# Reshaping a nanobody against ribosomal protein eS27

The target was eS27, a protein of the small ribosomal subunit, from archaea of the TACK group.

Target sequence, possibly a single domain of the protein: MKKENIMVPKPRSAFLSVQCEKCGEKAIVFSHTTTNINCKSCGELLAERSGGLANIYGKVLGALDE

Starting nanobody (VHH): EVQLVESGGGLVQPGGSLTLSCAASGSSSSIYAAAWYRQAPGKKRELVAGIDDDDGTDYADSVKGRFTISRDNAKNSVYLQMNSLRAEDTAVYYCAVVLSVYTPELHWGQGTLVTVSS

Predicted complex (target, then binder):
Amino acid sequence: MKKENIMVPKPRSAFLSVQCEKCGEKAIVFSHTTTNINCKSCGELLAERSGGLANIYGKVLGALDE
Amino acid sequence: EVQLVESGGGLVQPGGSLTLSCAASGSSSSIYAAAWYRQAPGKKRELVAGIDDDDGTDYADSVKGRFTISRDNAKNSVYLQMNSLRAEDTAVYYCAVVLSVYTPELHWGQGTLVTVSS
Repeated sequence: MKKENIMVPKPRSAFLSVQCEKCGEKAIVFSHTTTNINCKSCGELLAERSGGLANIYGKVLGALDE
Repeated sequence: EVQLVESGGGLVQPGGSLTLSCAASGSSSSIYAAAWYRQAPGKKRELVAGIDDDDGTDYADSVKGRFTISRDNAKNSVYLQMNSLRAEDTAVYYCAVVLSVYTPELHWGQGTLVTVSS
């Protein structure tokens, strides 16, 4: 499934706050992370590598570096 | 407490090269990810390049092919190799690091000035 939600200008940022939709815990994801990021409470996969922009499976709350 | 020490800035001719360094010290904490930013006079701070703990990288379009971000995990350091420098690269360059995925904090350096002038 593709991520195609680019309908507004995105800020230029390296660090995204991502919330686990199952338990609500938050993680920081480097936008091009090559390290899989899992929720620390429930283990749900939040982000994984894709060879470019990471695949993000949690809710993106915003960017820390804007 | 993590302390960031930036170095490598200075005056350089157009077409020249510089290497910026950002060393994290003060604790044995590893770095999840780091990025370089720059701010020219009268402009907003912008992302230049970012790197994670495994070699994921991202670059601003304006620096692709000229700048390379890298890291040395043994030294807990991040580097920015800047080649083919142009006048528009003149700015204060800042290093920022994220120590942990689960702690939403950026730690910022004090900045190092890069001036590209003939």

The site on the target combined strand residues, including the hydrophobic Phe15, Ile28 and Phe30, with loops bearing Arg12, the polar run from Ser31 to Thr35, Ile37, Lys40, Leu64 and Asp65. The binder met it with all three complementarity-determining regions (CDRs) and part of its framework. Residues are numbered sequentially along each chain, without an antibody numbering scheme.

All structures were predicted, and each outcome came from comparing computed interfaces, with nothing measured. Every variant was made from the best design so far and judged against it.

## Around the target's Phe15, Phe30 and Thr34

The first swap, aspartate 52 to histidine in CDR2, gave a poorer predicted binder. Asp52 had rested against the target's Phe30 and hydrogen-bonded to both the backbone and side chain of its Thr34. A bulkier ring probably could not reproduce that compact arrangement, although the variant's pose was too uncertain to tell.

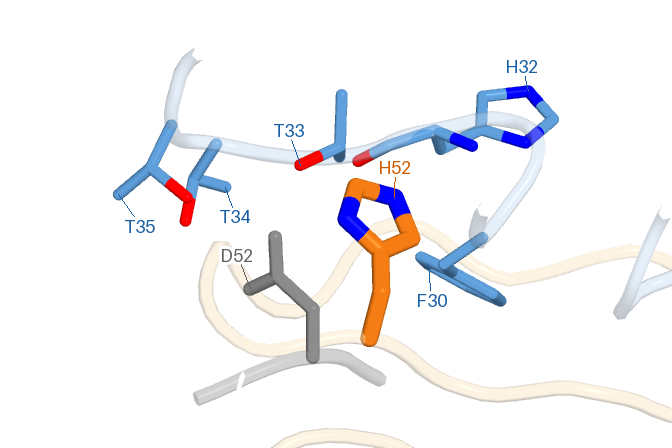
Aspartate 52 to histidine, with the old side chain gray, the new one orange, and the target's Phe30 and His32 to Thr35 blue. Throughout, dashed lines are the polar contacts of just the one model drawn; the text counts only contacts that most of the models share.

In CDR3, valine 98 to proline was predicted to be tolerated, with no clear gain, and was not kept. Proline touched the target's Phe15 and Ile28 just as valine had, suggesting that either compact nonpolar residue suited this patch.

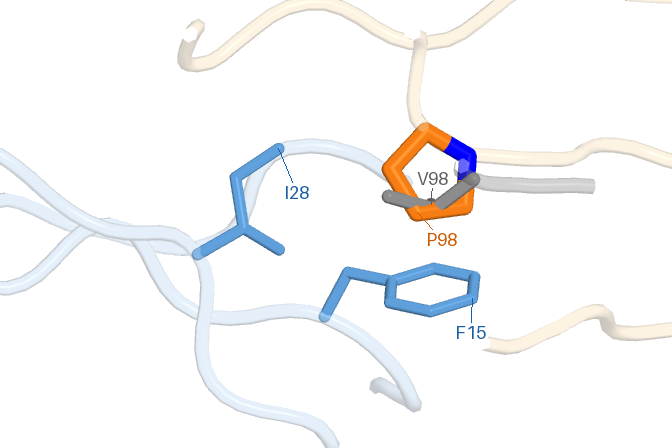
Valine 98 to proline beside the target's Phe15 and Ile28.

With alanine 35 to leucine in CDR1 and aspartate 52 to serine, the modelled interface deteriorated. The binder's Ala35 had sat against the target's Phe15, where leucine may have been too large, and serine may have been too short to replace Asp52's hydrogen bonds. No reliable pose emerged, and neither swap could be blamed alone.

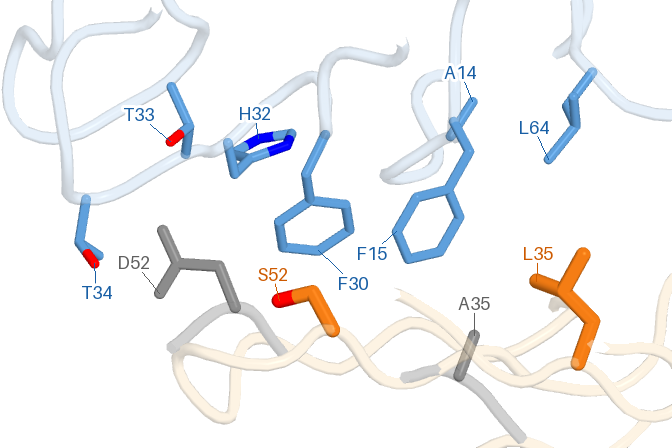
Alanine 35 to leucine and aspartate 52 to serine, near the target's Phe15, Phe30 and Thr34.

Valine 98 to alanine was predicted to strengthen binding, and this variant became the best design so far. Despite its size, Ala98 still reached the target's Phe15 and Ile28. Elsewhere, the binder's Asp54 and Tyr102 lost their packing against the target's Thr34 and Ala27, respectively. Removing valine's branches may have eased the fit, but the contacts did not explain the gain.

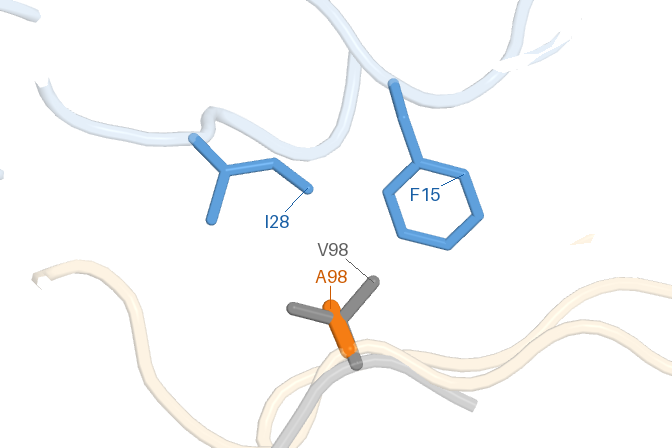
Valine 98 to alanine, with the target's Phe15 and Ile28.

Combining glycine 50 to arginine with aspartate 52 to asparagine, both in CDR2, produced a far poorer predicted binder. Gly50 had only grazed the target's Phe30, and there may have been no room for a long, charged side chain. Asparagine kept aspartate's shape but turned a hydrogen-bond acceptor into a donor. Either could have mattered, as the complex could not be modelled with confidence.

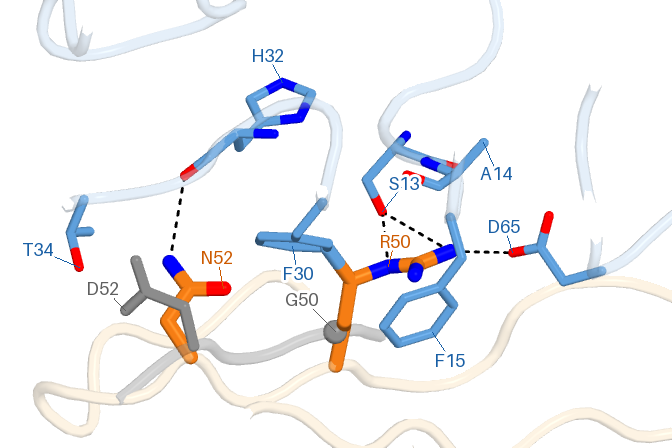
Glycine 50 to arginine and aspartate 52 to asparagine, with target residues including Phe15, Phe30 and Thr34.

## CDR1 and its neighbours in CDR2

Tyrosine 32 to leucine in CDR1 was predicted to be highly damaging. The binder's Tyr32 had lain against the target's Val29 and Phe30 while hydrogen-bonding to the Phe30 backbone and to Thr33. The variant had no dependable pose, but a leucine side chain cannot form such bonds, which was a plausible cause.

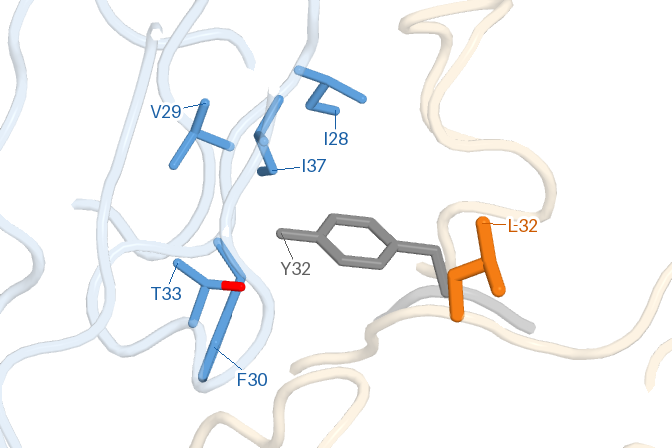
Tyrosine 32 to leucine, laid onto the earlier design's pose, near the target's Val29, Phe30 and Thr33.

Changing the same tyrosine 32 to histidine was inferior by the score. Though aromatic and polar, histidine kept none of tyrosine's contacts and merely brushed the target's Ile28 and Ile37, perhaps for lack of reach. CDR2 also shifted its bonds: Asp54 and Asp58 gained hydrogen bonds to the target's Thr34 and His32, while Asp53 lost one to the target's Thr35.

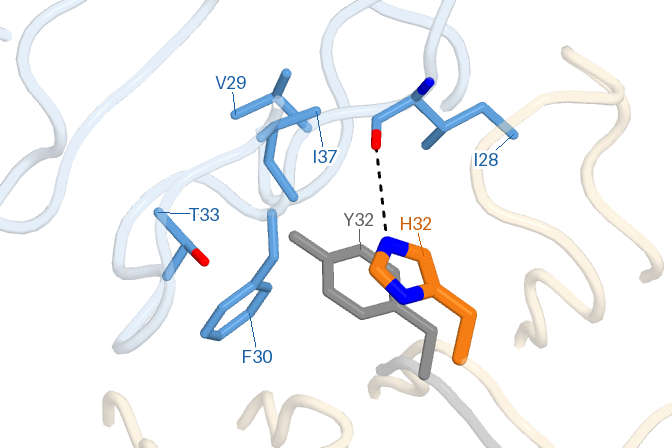
Tyrosine 32 to histidine among the target's Ile28, Phe30, Thr33 and Ile37.

Alanine 34 to methionine in CDR1, together with threonine 57 to isoleucine in CDR2, improved the modelled interface, and both were carried forward. Met34 had no consistent target contact, where alanine had skimmed the target's Phe15, and Ile57 stayed as marginal to the target's Phe30 and His32 as threonine had been.

The benefit therefore seemed indirect, and could not be assigned to either swap. The binder's Asp52 gained packing against the target's Thr34, and its Asp58 gained contact with the target's Phe30 and a hydrogen bond to Ser31. In exchange, framework Arg45 and Leu47 lost contacts with the target's Asp65 and Arg12.

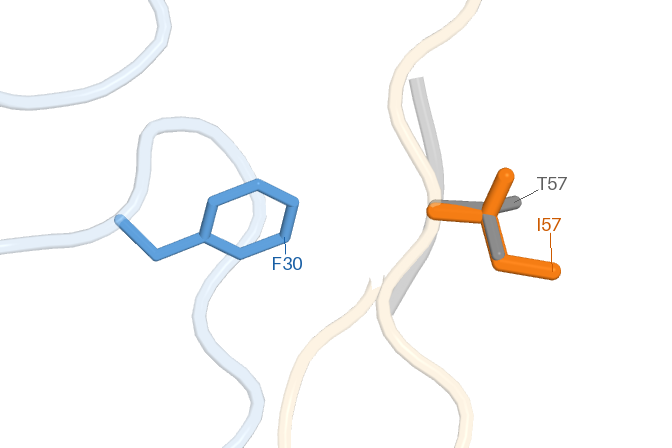
Threonine 57 to isoleucine near the target's Phe30.

## CDR3 along the target's strand, and the CDR2 turn

Alanine 98 to methionine with valine 101 to aspartate, both in CDR3, was predicted to weaken binding greatly. Met98 still met the target's Phe15 and Ile28. Val101, however, had paired backbone to backbone with the target's Ile28 and leaned on its Ile37, whereas Asp101 made only faint contact with its Lys40. A charge beside that hydrophobic surface may have dislodged the loop, showing how a side-chain swap could cost a backbone bond. Methionine's bulk may also have contributed.

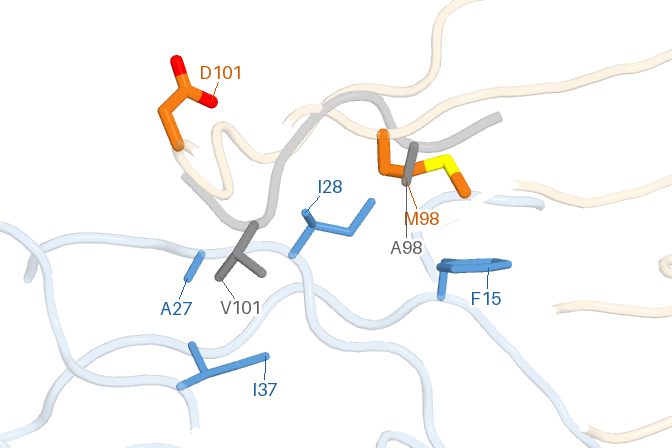
Alanine 98 to methionine and valine 101 to aspartate, with the target's Phe15, Ala27, Ile28 and Ile37.

A variant carrying aspartate 55 to threonine in CDR2 and leucine 106 to asparagine in CDR3 was far inferior by the score. Thr55 formed new hydrogen bonds to the target's Thr34, which aspartate had hardly reached. But Leu106 had spanned the target's Phe15, Ile28, Leu64 and Asp65, and polar Asn106 retained only Phe15 and Leu64. The binder's Asp58 also lost its salt bridge to the target's Arg12. The added hydrogen bonds apparently did not cover these losses.

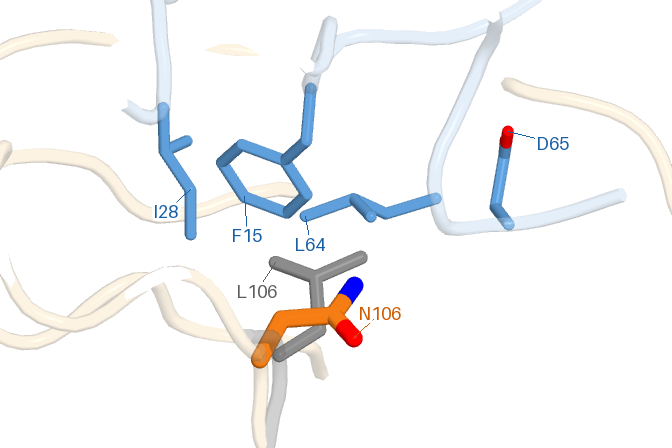
Leucine 106 to asparagine amid the target's Phe15, Ile28, Leu64 and Asp65.

On its own, leucine 106 to glycine made the modelled interface deteriorate sharply. Of leucine's contacts, only a trace with the target's Leu64 remained, and framework Tyr37 lost its hydrogen bond to the target's Asp65. This single swap suggested that the largely nonpolar patch needed a side chain to cover it.

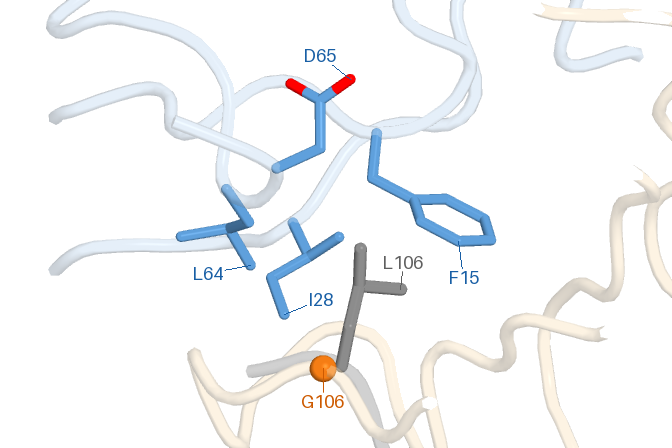
Leucine 106 to glycine, with the target's Phe15, Ile28, Leu64 and Asp65.

Aspartate 54 to glycine in CDR2, paired with valine 101 to leucine, yielded a better predicted binder, which became the best design so far. Leu101 preserved the backbone bond to the target's Ile28 and the contact with its Ile37, while Gly54, like aspartate, scarcely met the target's Thr34. The binder's Tyr102 replaced its Pro104 against the target's Ala27, and Leu106 let go of the target's Ile28. Leucine may have seated CDR3 better, or glycine may have relaxed the CDR2 turn; the variant did not separate these possibilities.

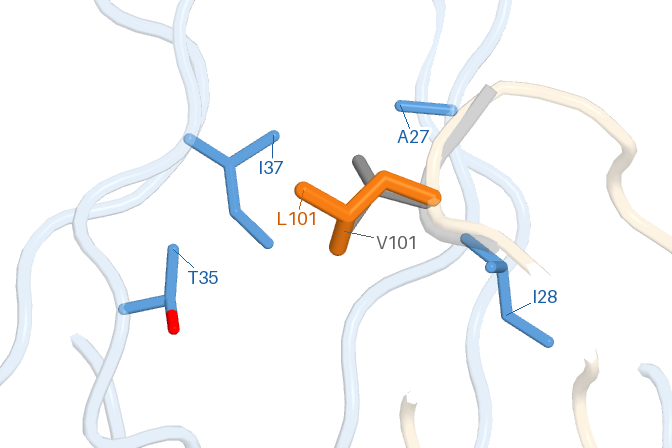
Valine 101 to leucine beside the target's Ala27, Ile28, Thr35 and Ile37.

## The binder's tyrosines and the surrounding loops

Tyrosine 32 to phenylalanine was predicted to weaken binding severely. Removing just the hydroxyl eliminated the hydrogen bonds to the target's Thr33 and Phe30 backbone, and the ring kept its contact with the target's Ile28 but left Phe30. The binder's Asp52 also lost its bonds to the target's Thr34. The hydroxyl thus appeared to help position the neighbouring interface as well as its own ring.

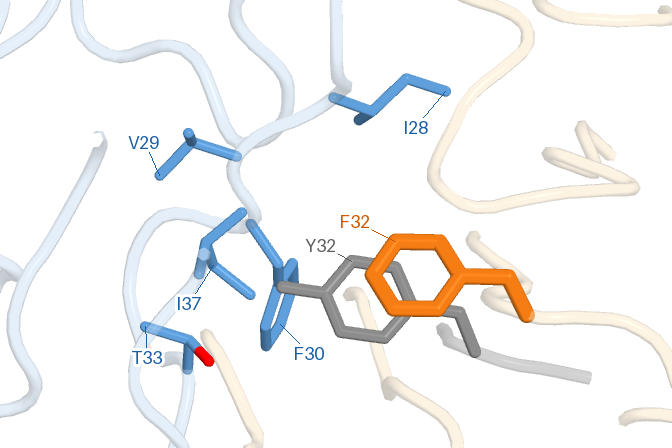
Tyrosine 32 to phenylalanine near the target's Ile28, Phe30 and Thr33.

In CDR3, proline 104 to leucine was inferior by the score. Proline had touched the target's Lys26, and leucine extended this to Ala27 and Ile28, while the binder's Asp53 gained a hydrogen bond to the target's Thr35. These added contacts did not account for the result. Proline's rigid backbone may have been worth more to the loop than extra packing.

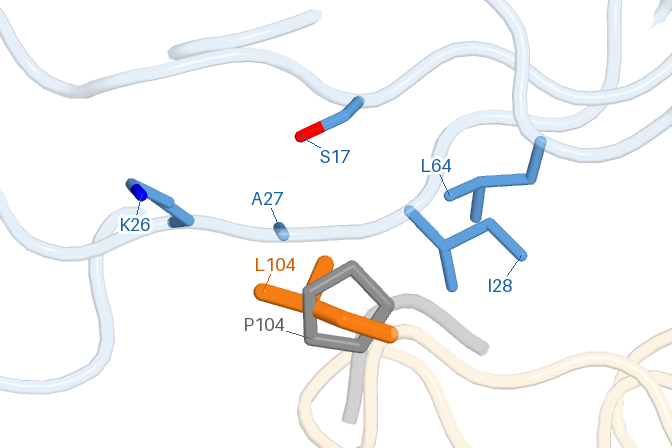
Proline 104 to leucine alongside the target's Lys26, Ala27 and Ile28.

Swapping tyrosine 102 to aspartate in CDR3 left a much poorer predicted binder. Tyr102 had lain against the target's Ala27 and Lys40 and hydrogen-bonded to the backbone of its Asn38. Aspartate kept only a glancing contact with Lys40 and formed no salt bridge, so a nearby opposite charge seemed a poor substitute for the ring's reach and surface.

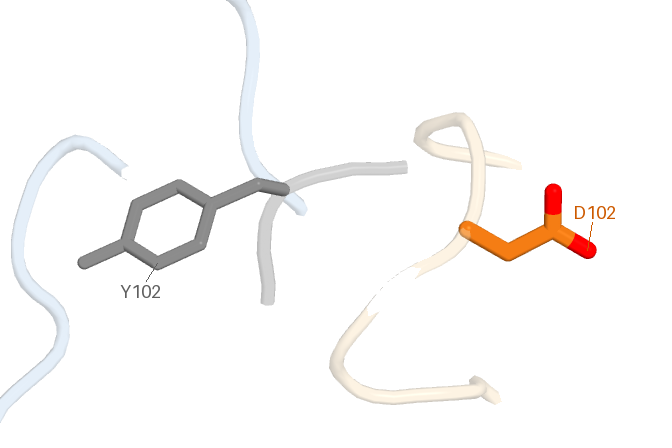
Tyrosine 102 to aspartate, with the old binder laid onto the new pose and no target residue close enough to draw.

The modelled interface was next tested with aspartate 52 to threonine and tyrosine 59 to arginine, both in CDR2, and it deteriorated. Thr52 touched the target's Phe30 and Thr33 and still hydrogen-bonded to the Thr34 side chain, but lost the bond to its backbone. Arg59 lost the backbone hydrogen bond that tyrosine had made to the target's Arg12, possibly through repulsion between like charges. Either loss could have been responsible.

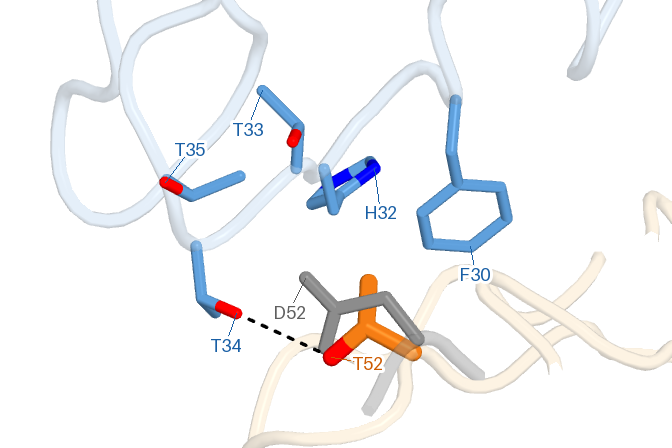
Aspartate 52 to threonine, with the target's Phe30 and His32 to Thr35.

Tyrosine 32 to glutamine, combined with aspartate 53 to glutamate in CDR2, was predicted to be very damaging. Neither new residue held a stable contact with the target. Asp53 had been only at the fringe of the target's Thr35, so the loss of tyrosine's packing and hydrogen bonds was the likelier cause, in line with the single swaps at binder position 32.

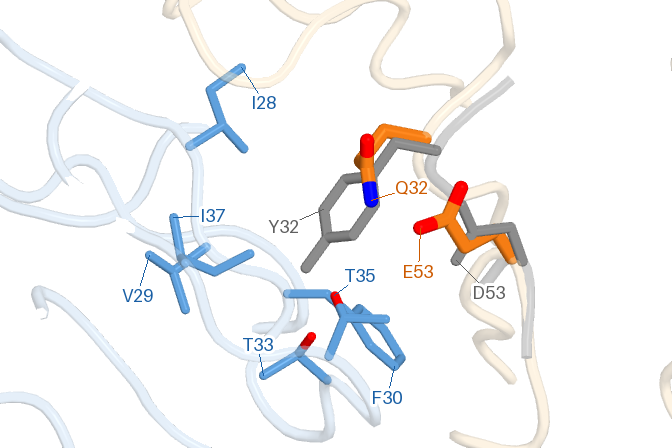
Tyrosine 32 to glutamine and aspartate 53 to glutamate, near the target's Ile28, Phe30, Thr33 and Thr35.

Aspartate 58 to glutamate in CDR2 with tyrosine 102 to tryptophan was markedly inferior by the score. Glu58 stayed in touch with the target's Ser31 and His32 but lost the salt bridge to Arg12 and the packing against Phe30. Trp102 spread over more of the target, including Lys26, Ile37, Cys39 and Leu46, yet lacked tyrosine's hydrogen bond to the Asn38 backbone. Both swaps kept their chemical class, suggesting that precise geometry mattered at one or both positions.

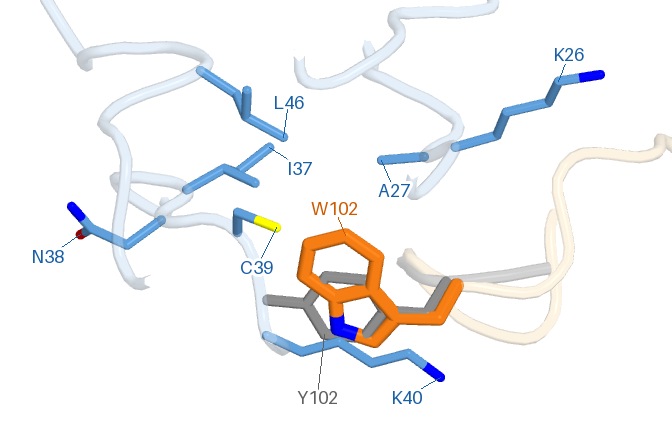
Tyrosine 102 to tryptophan among the target's Lys26, Ala27, Ile37 to Lys40, and Leu46.

Tyrosine 102 to aspartate together with leucine 106 to asparagine gave a far poorer predicted binder. Its pose was too doubtful for contacts to be read. The swaps removed the ring that had met the target's Ala27 and Lys40 and the leucine that had covered its Phe15 and Leu64, probably depriving CDR3 of much of its nonpolar grip.

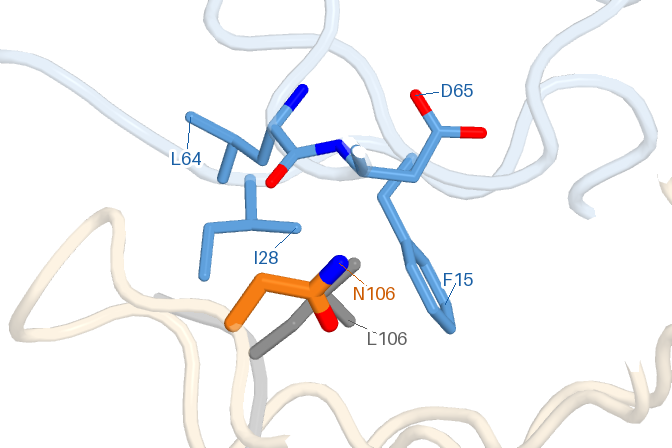
Leucine 106 to asparagine, shown with the target's Phe15, Ile28, Leu64 and Asp65.

## The whole interface

The best design overall carried alanine 34 to methionine, aspartate 54 to glycine, threonine 57 to isoleucine, valine 98 to alanine and valine 101 to leucine. It was a far better predicted binder than the starting nanobody, with an interface modelled at moderate confidence.

Final sequence: EVQLVESGGGLVQPGGSLTLSCAASGSSSSIYAMAWYRQAPGKKRELVAGIDDGDGIDYADSVKGRFTISRDNAKNSVYLQMNSLRAEDTAVYYCAVALSLYTPELHWGQGTLVTVSS

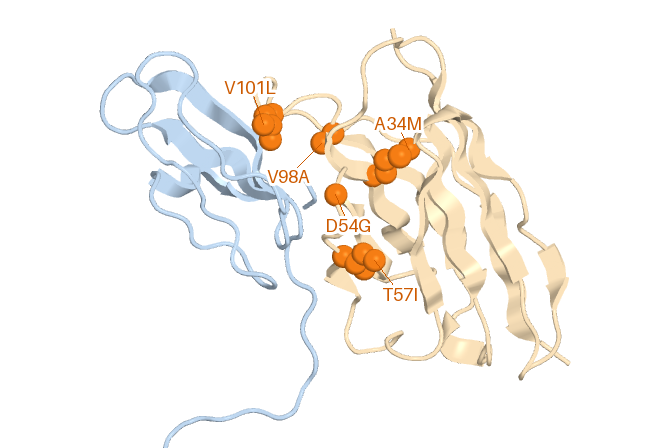
The final complex, with the target pale blue, the binder pale orange, and side chains that differ from the start as orange spheres.

The predictions favored a binder that covered the target's hydrophobic strands and made well-placed hydrogen bonds to the adjoining loops. On the polar side, they favored tyrosine at binder position 32, hydroxyl included, facing the target's Phe30 and Thr33, and aspartate at 52 facing its Thr34. The binder's Asp58 supplied a salt bridge to the target's Arg12, although it was never changed alone.

In CDR3, they favored a small nonpolar residue at 98, with alanine the best of those tried, an aliphatic residue at 101 with its backbone paired to the target's Ile28, tyrosine at 102, proline at 104, and leucine at 106 over the target's Phe15 and Leu64. The binder's Met34, Gly54, Ile57 and Leu101 arrived in pairs, so their individual value remained unknown.

The predictions argued against replacing the binder's Tyr32 or Asp52, even with close relatives, against putting short polar or charged side chains at 101, 102 or 106, and against removing the side chain at 106. Larger residues at 35 and 50 were also suspect, though tested only alongside swaps at 52. Touching more of the target was not enough by itself: the variants predicted to be advantageous kept the central contacts and adjusted the residues around them.